Interviewer: The target is the head-tail adaptor protein from Listeria: MQKVNHDYFNDGVLYYGALKTVRDDNRKRSEDVFIEQGKLFYQEMSVREQDYMLVNAIGGNLTLKIKTPYRKEAQVYQKVKIGTDIYDVITIDPDRNIRLFWYLEKSGDDNE

The starting design is a 71-residue minibinder: SLEALEARLNGIHEYLSEVISAYREYSEQLDATGSEEEKAALRAAMMELLQLVKEGVADRRVTKAQIRRAQ

Backbone model:
């Protein structure tokens, strides 16, 4: 049986963008606000041992691997929001500009 | 010069992207094969690619530090 190269991006919507620090002088605190720069439907991928080995070599802590349609504006310096969770981008593999594989680390992990 | 350091950093990013893509393609072949001999060869090639990733990441760290000092 020939493998069919269909992508089904039906697990939800992600937003990619930036965090902006805002100060609240009345409350004497600062907080980060997510500034959306784009959105993509995604499909969650199973994580394999070789995925952990790659991310370990890069220096990240892989918590989520996803696939999206190709978007040239998607960059590794951005943040990803899914629901209420914010992720750092460890790396993006653009797979010949057909689709993107995103290797994500949940923000706030103590991972230098 | 700062311009030369930024060009080097861009080259490192392009190099790492190519190595990571090759690693992913070998990973897909590893998942698809039933041959233990082929699996062993793919794992060896993937370990070499991981070493290239580690070296590229180290080069990136040094180059970024040099850029910070030049600014």
């Amino acid at each position: 049986m020939q493998k069919v190269n269909h992508d089904y991006f039906n697990d939800g919507v992600l937003y990619y963008g930036a965090l902006k620090t805002v100060r609240d002088d009345n409350r004497k605190r600062s907080e980060d606000v997510f500034i959306e720069q784009g959105k993509l439907f995604y499909q969650e991928m199973s994580v394999r041992e070789q995925d952990y080995m790659l991310v370990n070599a890069i220096g990240g802590n892989l918590t989520l691997k996803i696939k999206t349609p190709y978007r040239k504006e998607a960059q590794v310096y951005q943040k990803v929001k899914i629901g209420t969770d914010i992720y750092d981008v460890i790396t993006i593999d653009p797979d010949r500009n057909i689709r993107l594989f995103w290797y994500l680390e949940k923000s706030g992990d103590d991972n230098e | 010069s700062l311009e030369a350091l930024e060009a080097r950093l861009n080259g490192i990013h392009e190099y790492l992207s190519e190595v990571i893509s090759a690693y992913r393609e070998y990973s897909e072949q590893l998942d698809a094969t039933g041959s233990e001999e082929e699996k062993a060869a793919l794992r060896a090639a993937m370990m070499e690619l991981l070493q290239l990733v580690k070296e590229g990441v180290a080069d990136r760290r040094v180059t970024k530090a040099q850029i910070r000092r030049a600014q």

How does it sit?

Designer: Two binder helices meet the target. On the first, Ile20 and Tyr23 rest against a target helix, while Arg24 reaches an acidic patch on the target's strands. On the second, Leu50, Val53, Lys54 and Val57 cover the target helix's hydrophobic face. These structures and every effect on binding are computed, not measured.

Interviewer: Is binding better after I20V/R24E/L30Q, or not?

Designer: Ile20 packs against target Leu54, Arg24 pairs with target Asp93 and Asp95, and Leu30 grazes target Gln50. The prediction is worse, so the starting design remains the parent sequence. Val20 and Gln30 keep those contacts, but Glu24 sits near target Asp51 and Asp93. Repulsion probably outweighs its new hydrogen bond to target Tyr103.

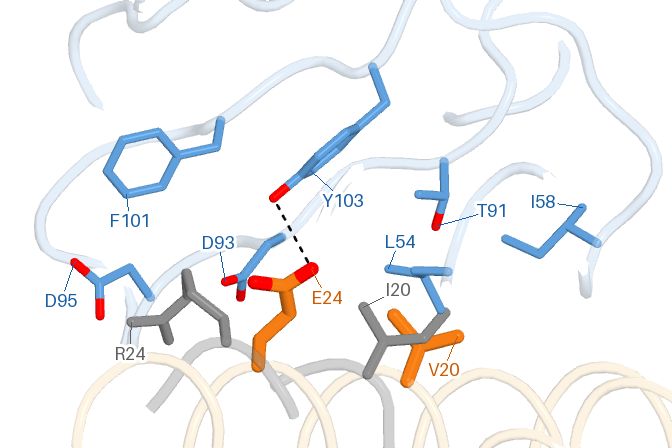
R24E and I20V, old side chains gray and new ones orange, with target Leu54, Asp93 and Asp95 in blue. Each close-up shows one of several predicted models, with close polar atoms joined by dashes; some don't hold up in repeat predictions, and the text doesn't count them.

Interviewer: Verdict on S21N/Y23T/V57K?

Designer: Ser21 brushes target Asp93, and Val57 contacts target Ile58. Tyr23 lies against target Gln50 and Leu54, hydrogen-bonding to the former's backbone. Severely detrimental, as modelled, with no reliable pose. Losing the ring or putting charge beside a hydrophobic patch could be responsible.

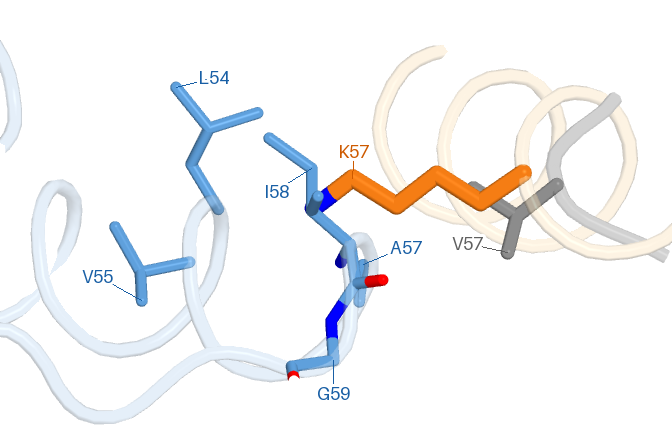
V57K overlaid on the parent's pose, near target Ala57 and Ile58.

Interviewer: Should I expect L9F/H13K/M46L to boost binding?

Designer: Only Met46 has a steady contact, with target Gln50. Yes, a boost is predicted, and this becomes the parent sequence. Phe9 and Lys13 stay off the interface, Leu46 only skims target Gln50, and binder Ser27 loses its hydrogen bond there. The contacts don't explain the gain.

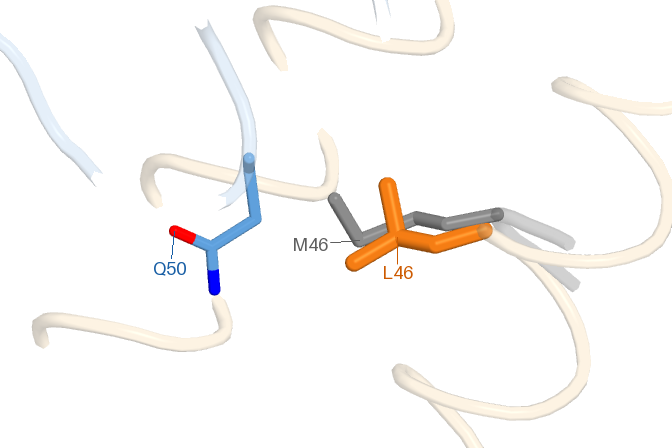
M46L beside target Gln50.

Interviewer: Is S27H/K54I/R60V better, or not?

Designer: Ser27 rests on target Gln50 and Lys54 on target Ala57, while Arg60 grazes target Ile58. Not better; the prediction is far worse. The binder shifts, with His27 brushing target Asp51, Ile54 still on target Ala57 and Val60 out of contact. Histidine may be too bulky for serine's place.

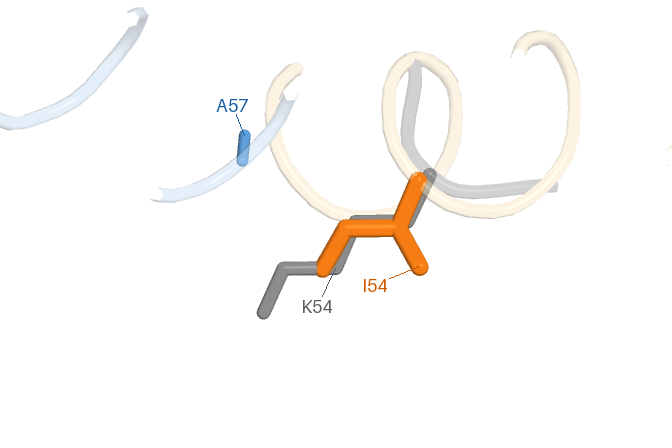
K54I near target Ala57, with the old binder overlaid on the new pose.

Interviewer: Your verdict on I20Y/R24H/V57Q?

Designer: Ile20 meets target Leu54, Arg24 the target aspartates and Phe101, and Val57 lightly touches target Ala57 and Ile58. Strongly detrimental in the prediction, with no dependable placement. Histidine lacks arginine's reach and steady charge, and tyrosine may crowd the interface.

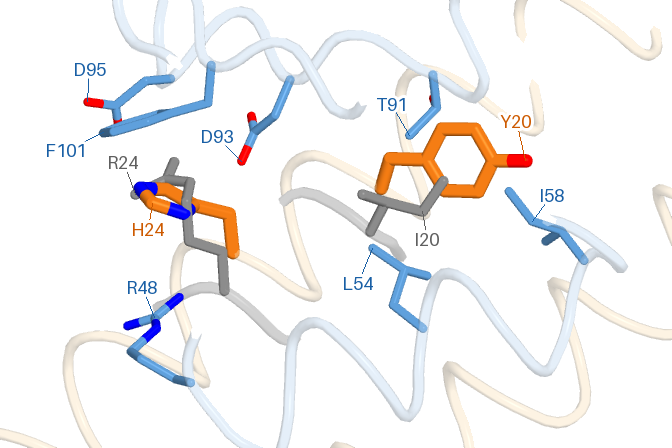
R24H and I20Y with target Leu54, Asp93 and Phe101.

Interviewer: Should S21A/Y23A/L50K boost binding?

Designer: Ser21 skims target Asp93, Tyr23 covers target Gln50 and Leu54, and Leu50 meets target Met53 and Ala57. No, expect a steep decline. No clear pose emerges, plausibly because both helices give up hydrophobic packing.

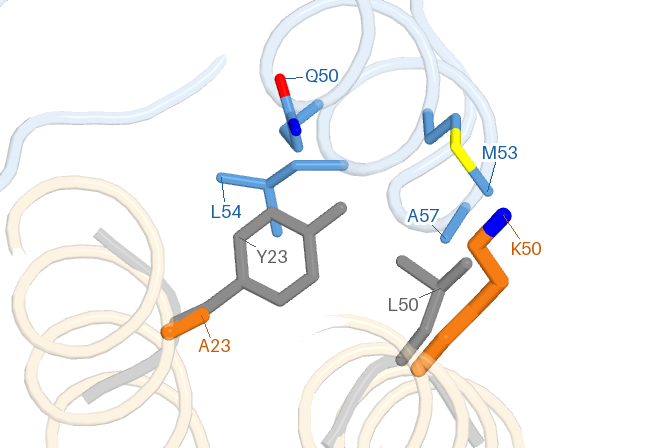
Y23A and L50K overlaid on the parent's pose, with target Gln50, Met53 and Leu54.

Interviewer: Is binding better after R24K/S27A/E28D?

Designer: Arg24 bridges the target aspartates, Ser27 contacts target Gln50, and Glu28 grazes target Phe101. No, it's predicted to be worse. Ala27 keeps its contact. Lys24 hydrogen-bonds to target Thr91 and the Ile92 backbone but forms no salt bridge, suggesting that positive charge alone isn't enough. Asp28 pairs with target Arg48, though it also approaches the like-charged aspartates.

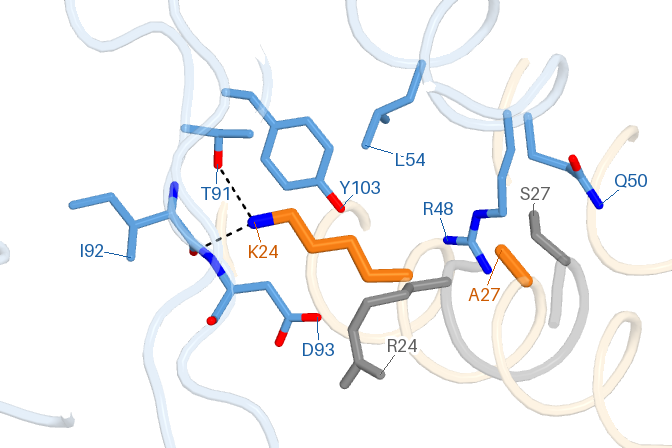
R24K and S27A with target Gln50, Thr91, Ile92 and Asp93.

Interviewer: Verdict on D31H/A45K/D59E?

Designer: Asp31 forms a salt bridge with target Arg48; the others have no lasting contact. Beneficial, by prediction, so this is the new parent sequence. His31 packs against that arginine, while Lys45 and Glu59 stay off the target. The contacts offer no clear reason, and no single swap can take the credit.

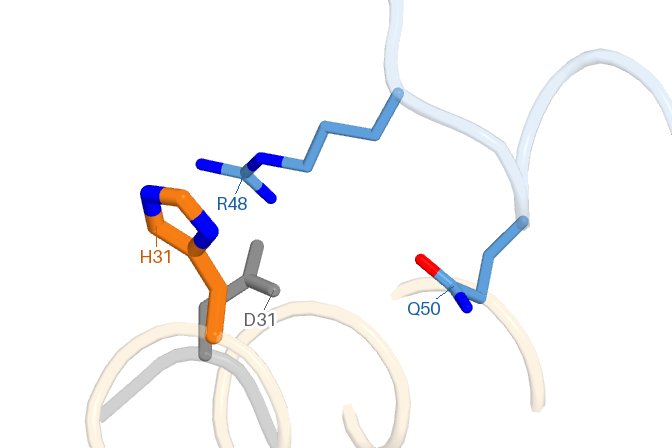
D31H with target Arg48 and Gln50.

Interviewer: Should I expect a boost from I20L/E25Q/L50A?

Designer: Ile20 and Leu50 share target Leu54, Leu50 also covers target Met53, and Glu25 pairs with target Arg96. No, expect a large drop. Leu20 adds contact with target Asp93, but Gln25 loses the salt bridge and Ala50 loses target Met53. Binder Arg24 also stops packing against target Asp93 and Phe101. Thinner packing probably contributes.

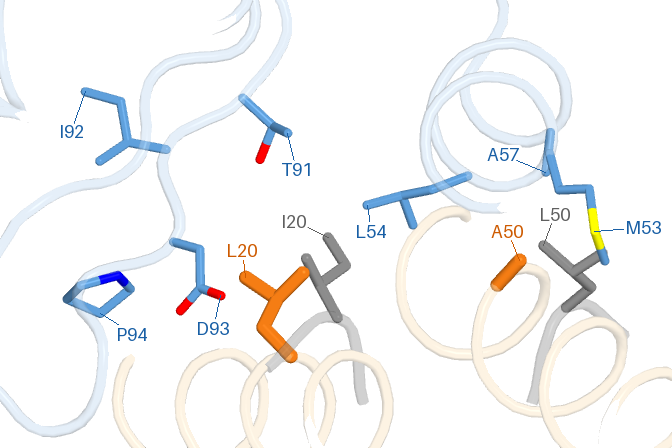
I20L and L50A with target Met53, Leu54 and Asp93.

Interviewer: Is S17F/Y23L/R24N an improvement, or not?

Designer: Ser17 brushes target Pro94, Tyr23 holds target Gln50 and Leu54, and Arg24 holds the acidic patch. It's computed to be much worse, and its placement is uncertain. Leucine cannot make tyrosine's hydrogen bond and asparagine has no charge, so both anchors probably weaken.

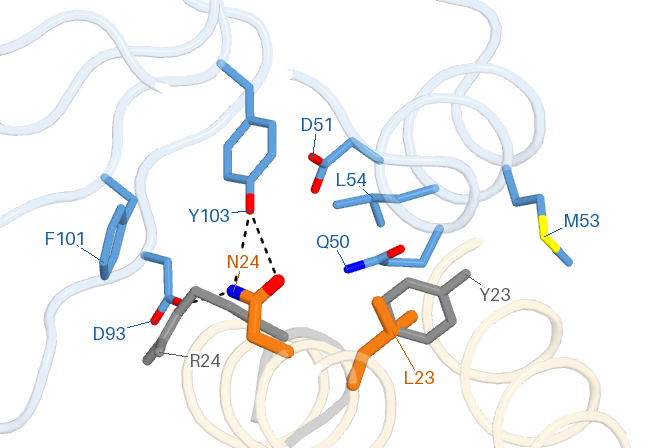
R24N and Y23L with target Gln50, Leu54 and Asp93.

Interviewer: Verdict on E25Q/E36P/V53I?

Designer: Glu25 pairs with target Arg96 but sits near target Asp95, Glu36 is off the interface, and Val53 contacts target Ala57. About neutral, as modelled, so the parent sequence stays. Gln25 and Pro36 make no steady contact, and Ile53 skims the target helix. Losing an attraction and a repulsion at position 25 may roughly cancel.

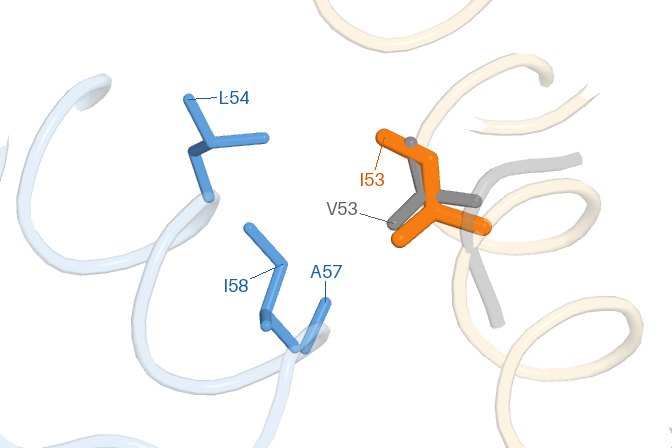
V53I with target Leu54, Ala57 and Ile58.

Interviewer: Should S17P/R24E/E25D strengthen binding?

Designer: Ser17 grazes target Pro94, while Arg24 and Glu25 pair with the target aspartates and Arg96, respectively. No, expect a sharp decline. There is no trustworthy pose, but proline may disrupt the helix, and the acidic patch would likely repel Glu24.

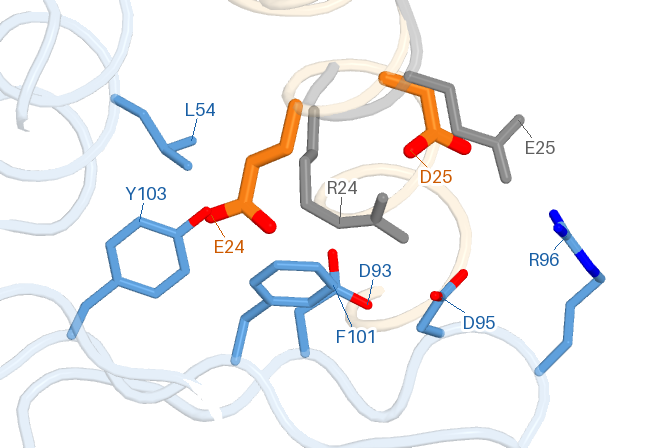
R24E and E25D overlaid on the parent's pose, with target Asp93, Asp95 and Arg96.

Interviewer: Is binding better after R24N/E28F/H31D, or not?

Designer: Arg24 spans the target aspartates and Phe101, Glu28 brushes that ring, and His31 lies against target Arg48. The prediction is far worse. Asn24 manages only a hydrogen bond to target Asp93, and Phe28 finds no partner. Asp31 bridges to target Arg48 and hydrogen-bonds to target Gln50, apparently too little compensation for the missing arginine.

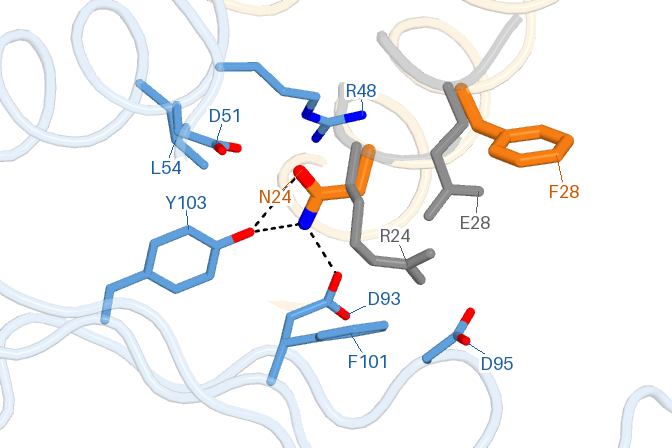
R24N and E28F with target Asp93, Asp95 and Phe101.

Interviewer: What's the verdict on E28D/L30K/L46A?

Designer: Glu28 skims target Phe101, and Leu30 packs against target Gln50, which Leu46 grazes. Heavily detrimental, by prediction. Asp28 hydrogen-bonds to that glutamine, but Lys30 and Ala46 lose contact, and binder His31 leaves target Arg48. The leucines may support this edge of the interface or the binder's own fold.

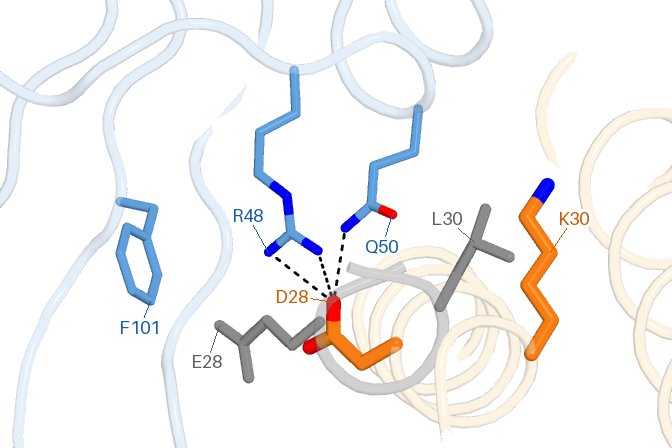
E28D and L30K with target Arg48, Gln50 and Phe101.

Interviewer: Should I expect I20V/L50F/K54R to help?

Designer: The old residues together cover target Met53, Leu54 and Ala57. No, expect much weaker binding. The variant has no well-defined pose. Positions 20 and 50 stay hydrophobic, so shape may matter too, though the new arginine could share the blame.

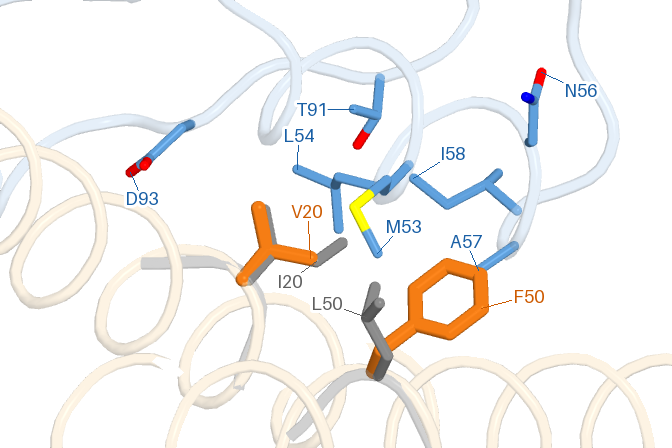
L50F and I20V overlaid on the parent's pose, with target Met53, Leu54 and Ala57.

Interviewer: Better after S17M/I20W/H31D, or not?

Designer: Ser17 lightly meets target Pro94, Ile20 sits on target Leu54, and His31 on target Arg48. Far worse, as computed, with no convincing placement. Tryptophan is plausibly too large for isoleucine's space.

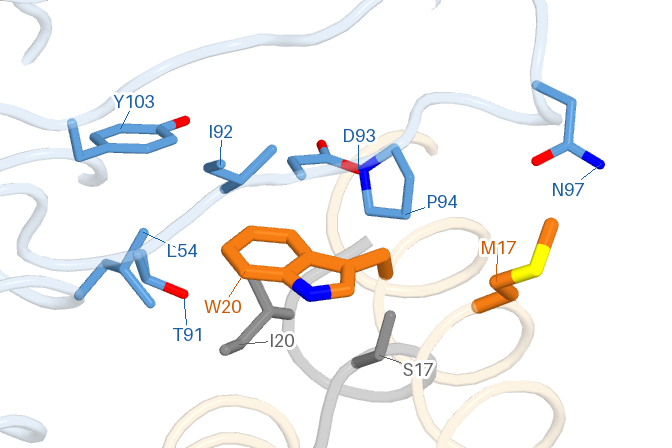
I20W and S17M with target Leu54, Asp93 and Pro94.

Interviewer: Verdict on I20L/R24G/L50G?

Designer: Ile20 and Leu50 pack against the target helix, and Arg24 against the acidic patch. The predicted effect is severely detrimental, and the pose is unresolved. The glycines remove contacting side chains and probably loosen both binder helices.

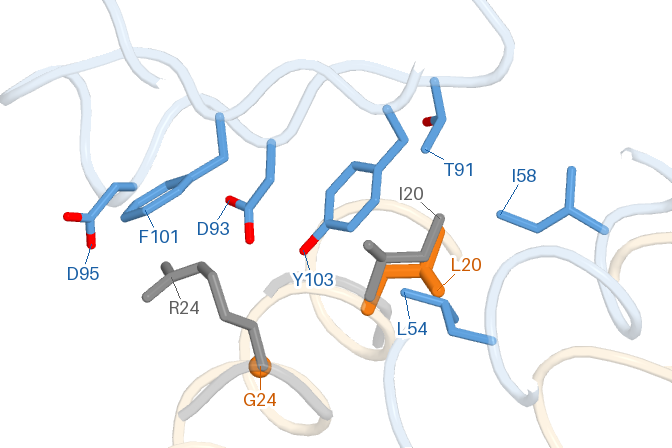
I20L and R24G overlaid on the parent's pose, with target Leu54, Asp93 and Asp95.

Interviewer: Is a boost likely from Y23R/V53M/V57A?

Designer: Tyr23 holds target Gln50 and Leu54, Val53 contacts target Ala57, and Val57 grazes target Ala57 and Ile58. No, expect a major decline. The binder shifts: Arg23 has no steady partner, Met53 only brushes the target helix, and Ala57 rests on target Ile58. Binder Arg24 loses its bridge to target Asp95, so the tyrosine may help align the whole interface.

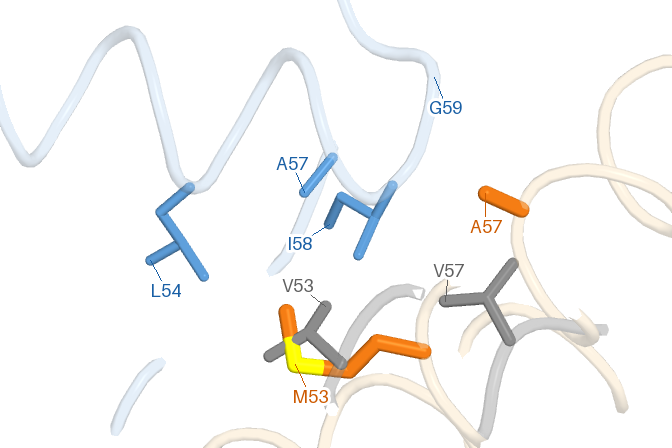
V53M and V57A with target Leu54, Ala57 and Ile58.

Interviewer: Is binding better after E18Q/H31D/T33S, or not?

Designer: His31 lies against target Arg48, while Glu18 and loop residue Thr33 have no stable contact. Better, yes, in the prediction, and these swaps carry forward. Asp31 restores the salt bridge, and Gln18 and Ser33 stay clear. Binder Ile20 gains target Asp93 and Val53 gains target Ile58, while Glu25 leaves target Asp95 and Arg96. The bridge and added packing may help, but aspartate and histidine at 31 each appear in an improved variant, so neither is clearly superior.

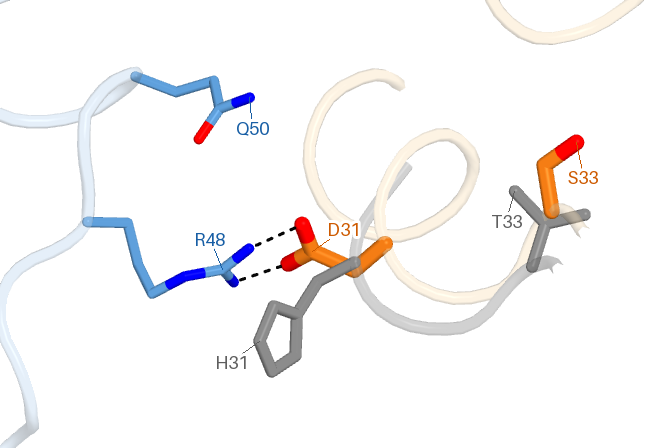
H31D and T33S with target Arg48 and Gln50.

Interviewer: Which design is best overall?

Designer: That last variant: SLEALEARFNGIKEYLSQVISAYREYSEQLDASGSEEEKAALRAKLMELLQLVKEGVAERRVTKAQIRRAQ

It carries L9F/H13K/E18Q/T33S/A45K/M46L/D59E and is predicted to be far better than the start, with a confidently modelled interface. These swaps lie outside the main contacts, so the source of the gain remains uncertain.

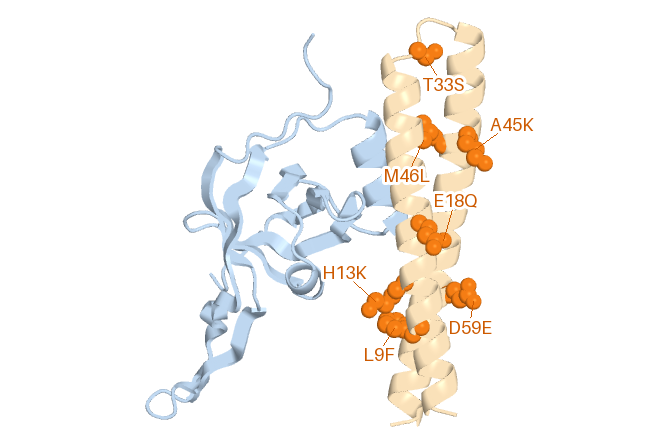
The final complex, target pale blue and binder pale orange, with side chains that differ from the start as orange spheres.

Interviewer: So what does this target want from a binder?

Designer: The swaps come in groups, so individual preferences are inferences. The predictions favor a long, positive Arg24 against target Asp93, Asp95 and Phe101, and an aromatic, hydrogen-bonding Tyr23 on target Gln50 and Leu54. They favor fitted aliphatic side chains, Ile20, Leu50, Val53 and Val57, joined by Lys54, over target Met53, Leu54, Ala57 and Ile58. At the edge, they favor a small Ser27 beside target Gln50 and accept aspartate or histidine at 31 facing target Arg48. The binder's Glu25 salt bridge looks dispensable, and isoleucine seems tolerated at 53.

They disfavor replacing Arg24, even with lysine, or losing Tyr23. They also argue against resizing or charging the binder's hydrophobic residues at 20, 50 and 57, and against proline or glycine in the middle of its helices.